# An antibody Fv against a bacterial PqqD family protein

A glutamate on a helix of the target, a bacterial PqqD family protein, faced both positive and negative side chains of the starting antibody. The structures described here were computed, and every effect on binding came from a model's assessment of the predicted interface, not from measurement.

Target: MAILPMPQTALVLVADVSVIFRSDANGGGVLYHPGSDRAYSVNQLGASIWMLLRKEISSGEIISQMQASLSPDNPPSLREDVEAFLASLVENELAHASE

Starting design: VH: QVQLVQSGAEVKKPGSSVKVSCKASGGTFSRSVIGWVRQAPGQGLEWVGSVRVLRDYTNYARKFQGRVTITADKSSNIAYMELTSLRFEDTAVYYCARREKSDDDGRQLRPDTFMDVWGQGTTVTVSS VL: QSALTQPPSASGSPGQSVTISCTGTYNDGEYLHYVSWYQQHAGKVPKLMIFEVNKRPSGVPDRFSGSKSGNTASLTVSGLQAEDEADYYCSSSRALYLIMVFGGGTKLTVL

Here is the predicted structure of the unmutated complex.
């Protein structure tokens, strides 16, 4: 019986220092990367995760804090959605990951 | 549109190494994840490993850890997969693949969780 | 040996619906993440049919649909046509960590 690969809980992330966040009236906002001249919309969950990235934090700790914040109404897909969002930040140079 | 063109077929002896190239044309290579997937004759698809090009972050399937190295050269838009200590069971078609991206793709943050652009495949035959 | 289990074969007659399952194995409540489905005709490269569980790329007919319940994803092909005869692979990925796995594949036969 094959086992799915386990996630690396030691992956540490931090927001790129140059990225500018501007919140909107709906709890989300816009991330702007001046080096690439690109802007990205984020929803309320994305904005909350972004605030955690102001200092180095592990992907596991981000998930734990989001779970605590949304408890007891955690969506069943929360871990999946947080990880996907973090990956997209790294792919667009909005955040940096290290081991 | 993005195309992936791979290097030609290789015949190798057991114990040797092979390095397959995958040249991307079009699209935004530096913001890409390039995946490598193999298929032995009559068998299914098997993920070998991937590279996130921007900072050369890699991960490999456990069975290949220690024998595979995946790299990317942003200046030439070429990704590479090198597999060492070749065995007969490494005989397969090796594909590179990625998600197609456009310059407008950055407005909506979407992770690379699927591959819709595939190279033509590179046949590697390990025989003595 | 695959972390995702698919039936080795499935079949149906033209016009019928066929569902192919994809079940993951894990030990701490981890689930199938961002399931995709790929079609592969003999001798051809794989083609993406479904991504993010239930989304279709442009050009894929709406008779291909996907769903997920718990740790099982499903591909349903309705209105089965002869050209649907191919191998079908599910995949699951953890994009943050660049982890990807494929199912063992299902050979779909149109009777």

Binder residues are marked HC (heavy chain) or LC (light chain) and numbered sequentially along each chain; unmarked residues are the target's. Each mutant was made from, and compared with, the best design so far, called the working design.

## The light chain at the nonpolar patch

In LC D28→Y/L96→H, the original aspartate had no lasting contact, while the leucine lay against L11, E83, L86 and A87. Basically, the swaps pushed predicted binding sharply downward. The mutant could not be placed reliably. Polar histidine may have suited this largely nonpolar patch poorly, though neither swap was tested alone.

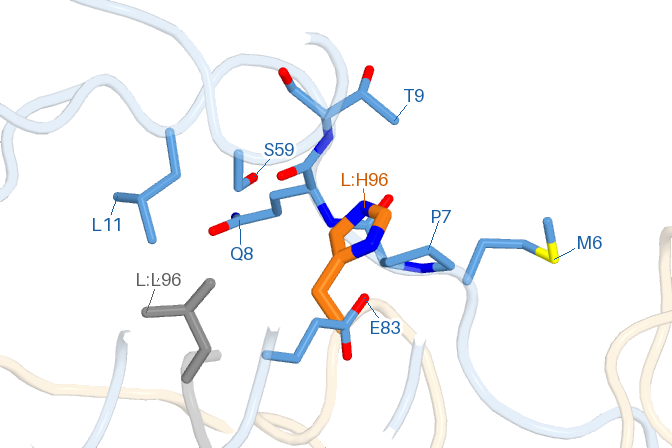
LC L96→H overlaid on the earlier pose, with the old side chain gray, the new one orange and target residues, including L11 and E83, blue. These views use one predicted model apiece and draw its polar contacts as dashes; the text follows the consensus of the predictions, so the two can differ.

## The heavy chain around E91

HC L54→I/P111→R changed a leucine touching E93 and a proline touching A84. The thing to know about this pair is that it strengthened the modelled interaction, and it was carried forward. Both new residues kept those partners. Elsewhere, HC N59 gained a hydrogen bond to the Q8 backbone and LC I99 met P7, while HC K101 lost its salt bridge to E91. Arginine plausibly complemented the acidic helix, but either swap could have been responsible.

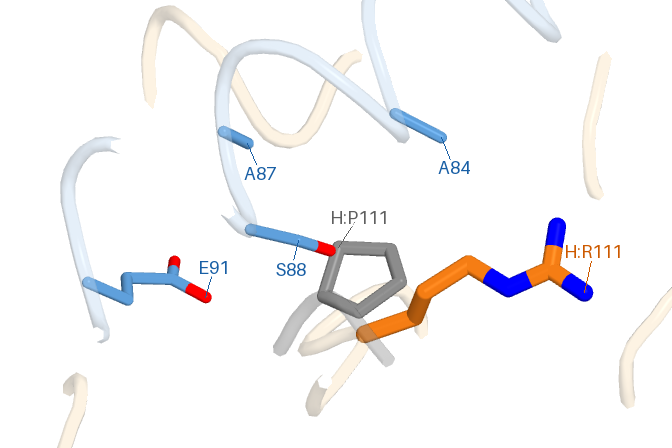
HC P111→R beside A84, A87, S88 and E91.

HC R52→K/I54→L replaced an arginine salt-bridged to E91 and restored the leucine beside E93. Under these swaps, predicted binding was far worse. The lysine only grazed V90 and E91, and the leucine scarcely reached E93. Charge alone was apparently insufficient at HC 52, where arginine's reach and broad guanidinium group may have mattered.

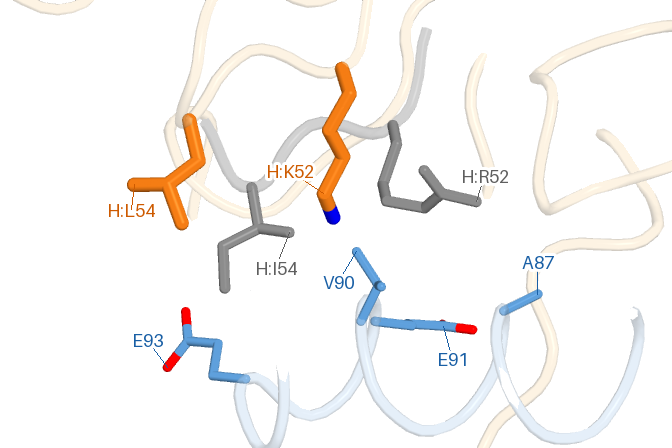
HC R52→K/I54→L with V90, E91 and E93.

HC R107→K/D112→S altered an arginine with no regular partner and an aspartate close to the like-charged E91. With this mutant, binding was expected to increase, and it became the working design. The lysine brushed A39, Y40 and S41, the serine made no lasting contact, and HC Y57 reached E99. Relief of charge repulsion was a likely contributor.

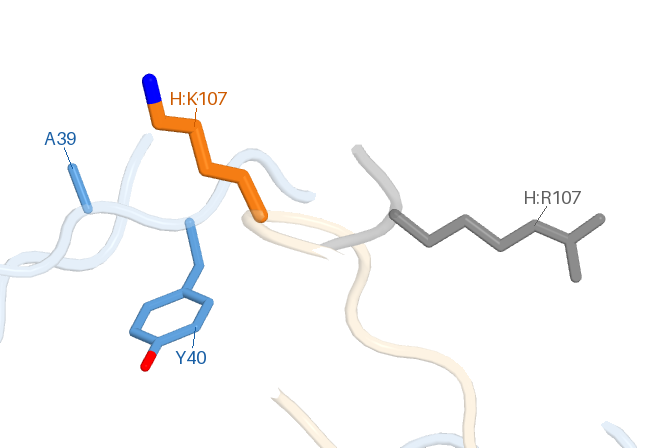
HC R107→K near A39 and Y40, with the earlier binder overlaid on the new pose.

## The acidic helix and the target's ends

Consider LC R94→Y/I99→L, where the arginine had formed a salt bridge with E83 and the isoleucine had touched P7. Relative to the working design, computed affinity was greatly lowered. The pose shifted, both new residues settled against M6 and P7, and HC N59 lost its hold on P7 and Q8. The salt bridge may have helped keep the binder in register.

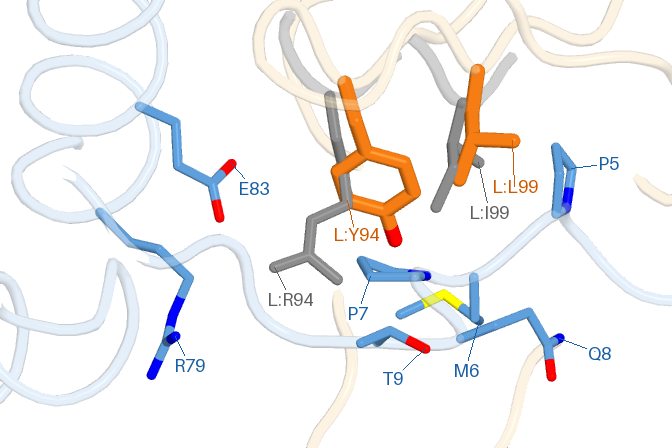
LC R94→Y/I99→L with M6, P7, R79 and E83.

HC Y57→L/LC Y34→L removed a tyrosine lying against L11 and E99 and another that touched E80 and hydrogen-bonded to D81. Checked in silico, it looked like a downgrade. HC L57 retained its neighbours and added S98. LC L34 made a backbone hydrogen bond to E80 but none to D81, so the missing hydroxyl possibly contributed.

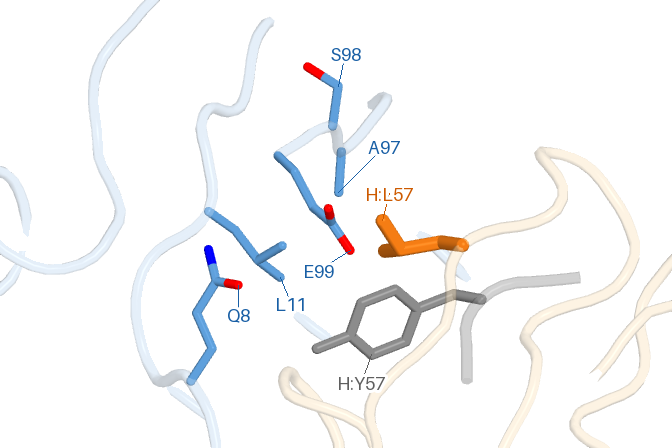
HC Y57→L near L11, S98 and E99.

HC G106→V/LC R94→L changed a glycine without a stable contact and the arginine paired with E83. Basically, this drove predicted binding far down. The valine skimmed Y40 and S41, the leucine skimmed L4 and E83, and HC N59 again let go of P7 and Q8. Both uncharged replacements at LC 94 thus pointed to a need for the salt bridge, although each came with another swap.

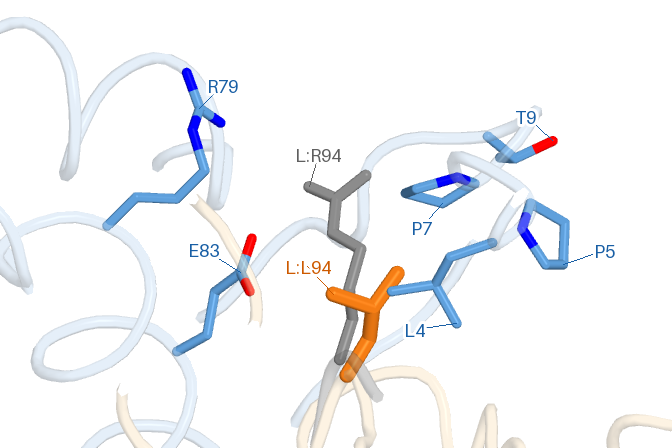
LC R94→L with L4, R79 and E83.

## The CDR3 loops

Neither original residue in HC E100→A/LC V101→T touched the target consistently. The thing to know is that the pair strengthened the predicted interaction, so both swaps were kept. The new residues made no lasting contact either, but HC S102 now rested on S88 and hydrogen-bonded to E91 and N92. Direct contacts did not explain the gain; a change in loop shape or less negative charge near an acidic surface might have.

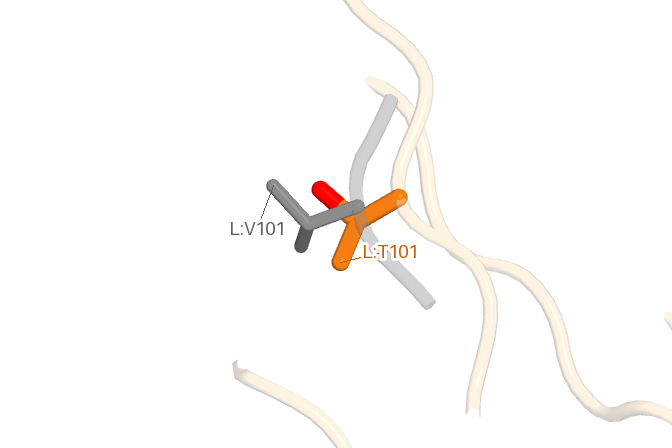
LC V101→T, with no target residue near enough to draw.

HC D103→Y/LC L96→R replaced an aspartate that hydrogen-bonded to Y40 and touched N92, along with the leucine on the nonpolar patch. Under these swaps, modelled binding was much worse. No dependable pose emerged. As with histidine, a polar residue at LC 96 was a plausible cause, but so was the bulky tyrosine.

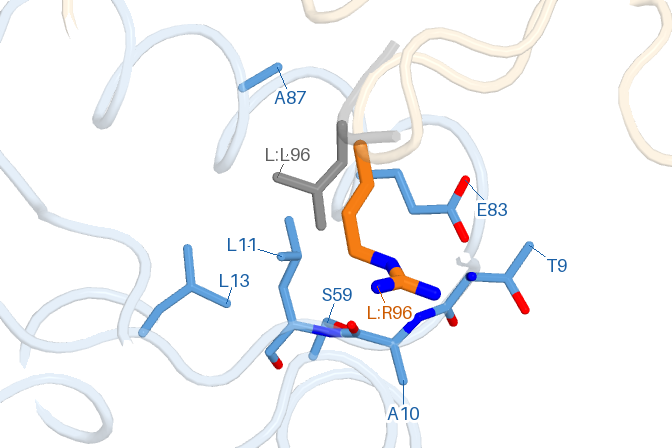
LC L96→R overlaid on the earlier pose, near L11, E83 and A87.

HC S102→Y/D103→T changed the serine bonded to E91 and N92 and the aspartate bonded to Y40. Binding was expected to decrease relative to the working design. Neither replacement held a contact, and the backbone pairing of HC G106 with A39 disappeared. This stretch probably depended on the fit of its short hydrogen-bonding side chains.

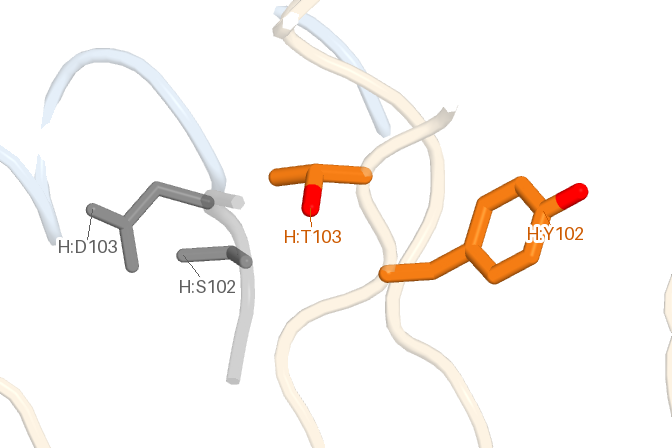
HC S102→Y/D103→T, with the earlier binder overlaid on the new pose and no target residue within drawing range.

## Along the helix from E80 to N92

Consider HC T113→I/LC H33→Q. The threonine had grazed A84, while the histidine had lain against P76, S77 and E80, with a backbone hydrogen bond to E80. Predicted affinity was lowered substantially. The isoleucine found no regular partner, the glutamine kept only the packing with S77 and E80, and HC S102 lost contacts with S88, E91 and N92. Both loops may have been unsettled.

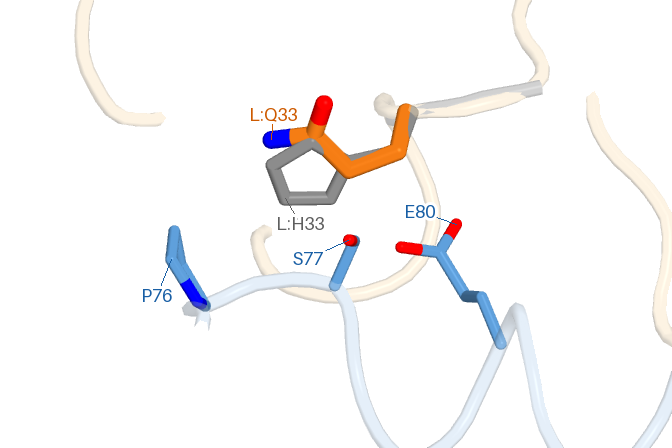
LC H33→Q beside P76, S77 and E80.

HC R52→K/N59→R altered the arginine on V90 and E91 and the asparagine on P7 and Q8. Checked in silico, it looked like a major downgrade. The lysine touched V90 but again missed the E91 salt bridge. The new arginine paired with E99 and gave up the Q8 backbone bond. That new charge pair apparently could not offset the losses.

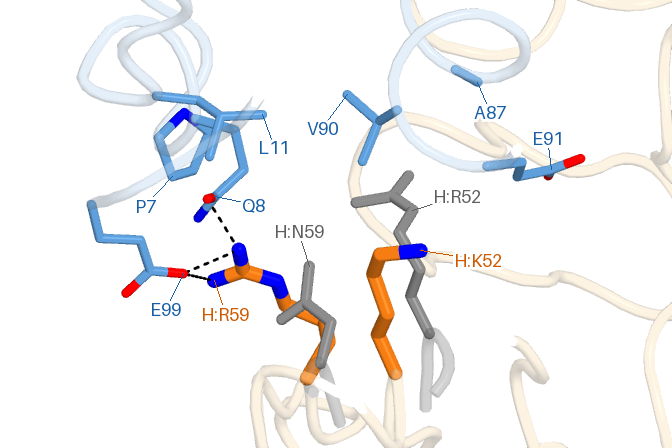
HC R52→K/N59→R with Q8, V90, E91 and E99.

HC L109→S/LC Y34→F changed a leucine nestled among Y40, F85, S88, N92 and L94, and the tyrosine bonded to D81. Basically, predicted binding fell steeply. Serine made only glancing contacts, probably leaving a hydrophobic pocket unfilled. Phenylalanine stayed on E80 but, like leucine before it, had no hydroxyl to offer D81.

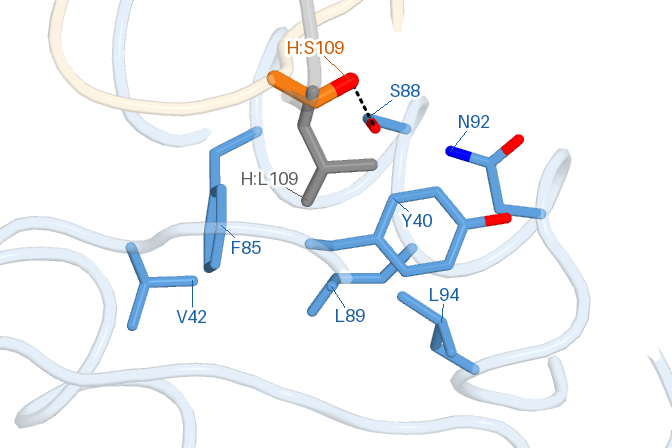
HC L109→S among Y40, F85, S88, N92 and L94.

HC R52→I/LC H33→K replaced the arginine paired with E91 and the histidine against P76, S77 and E80. The thing to know here is that the modelled interaction weakened greatly. Isoleucine touched E91 without a charge to pair with it, while lysine gained a salt bridge to D81 but, like glutamine, missed P76. Either loss could have mattered.

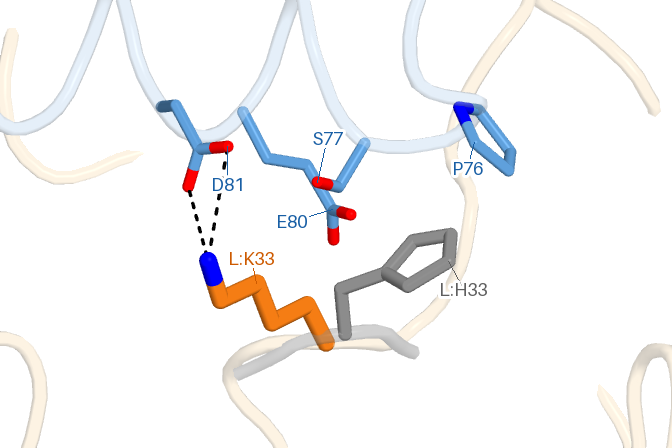
LC H33→K with P76, S77, E80 and D81.

HC V33→K/Q108→I changed a valine resting on E91 and a glutamine brushing Y40. Under this pair, predicted binding was far worse. The model found no trustworthy placement, so contacts offered no explanation. Lysine may have crowded a spot where HC R52 and HC R99 already engaged E91.

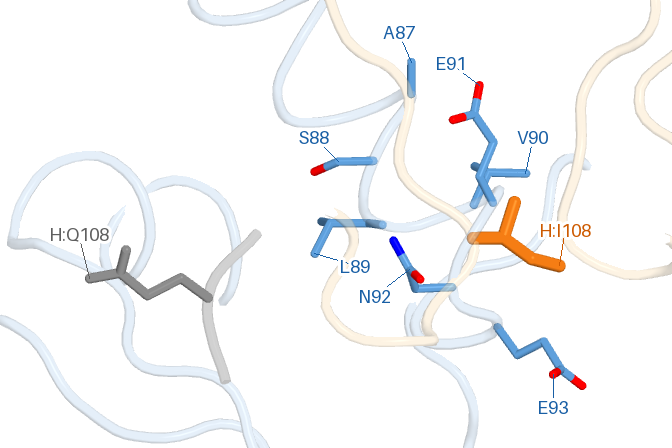
HC Q108→I overlaid on the earlier pose, near S88, E91 and N92.

## The whole interface

The best design carried HC L54→I/E100→A/R107→K/P111→R/D112→S and LC V101→T. It was predicted to bind far better than the start, with a confidently modelled interface.

Final design: VH: QVQLVQSGAEVKKPGSSVKVSCKASGGTFSRSVIGWVRQAPGQGLEWVGSVRVIRDYTNYARKFQGRVTITADKSSNIAYMELTSLRFEDTAVYYCARRAKSDDDGKQLRRSTFMDVWGQGTTVTVSS VL: QSALTQPPSASGSPGQSVTISCTGTYNDGEYLHYVSWYQQHAGKVPKLMIFEVNKRPSGVPDRFSGSKSGNTASLTVSGLQAEDEADYYCSSSRALYLIMTFGGGTKLTVL

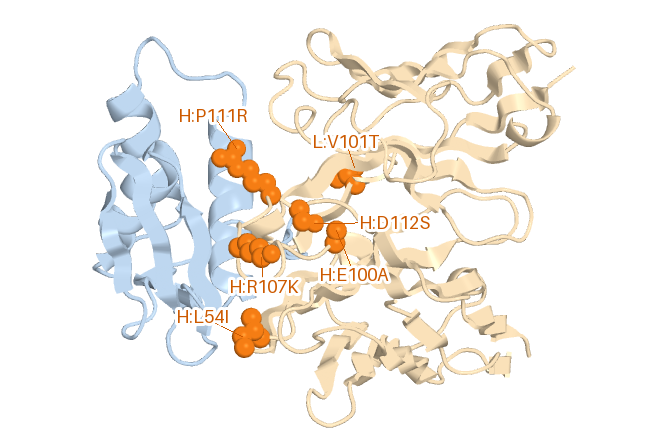
The final complex, with the target pale blue, the binder pale orange and side chains that differ from the start as orange spheres.

Because swaps came in pairs, preferences at single positions remained inferences. The predictions favored arginines along the acidic helix: HC R52 and HC R99 at E91, HC R111 at D81 and LC R94 at E83. They favored leucines on the nonpolar surfaces, with HC L109 by Y40 and F85 and LC L96 by L11 and L86. Small polar residues suited the hydrogen bonds at HC 59, HC 102 and HC 103, while LC H33 supplied a ring against P76 and LC Y34 a hydroxyl for D81.

The predictions leaned against acidic residues at HC 100 and HC 112, polar replacements for either leucine, and any of the tested substitutes for HC R52 or LC R94. They also disfavored trading established contacts for a new salt bridge elsewhere.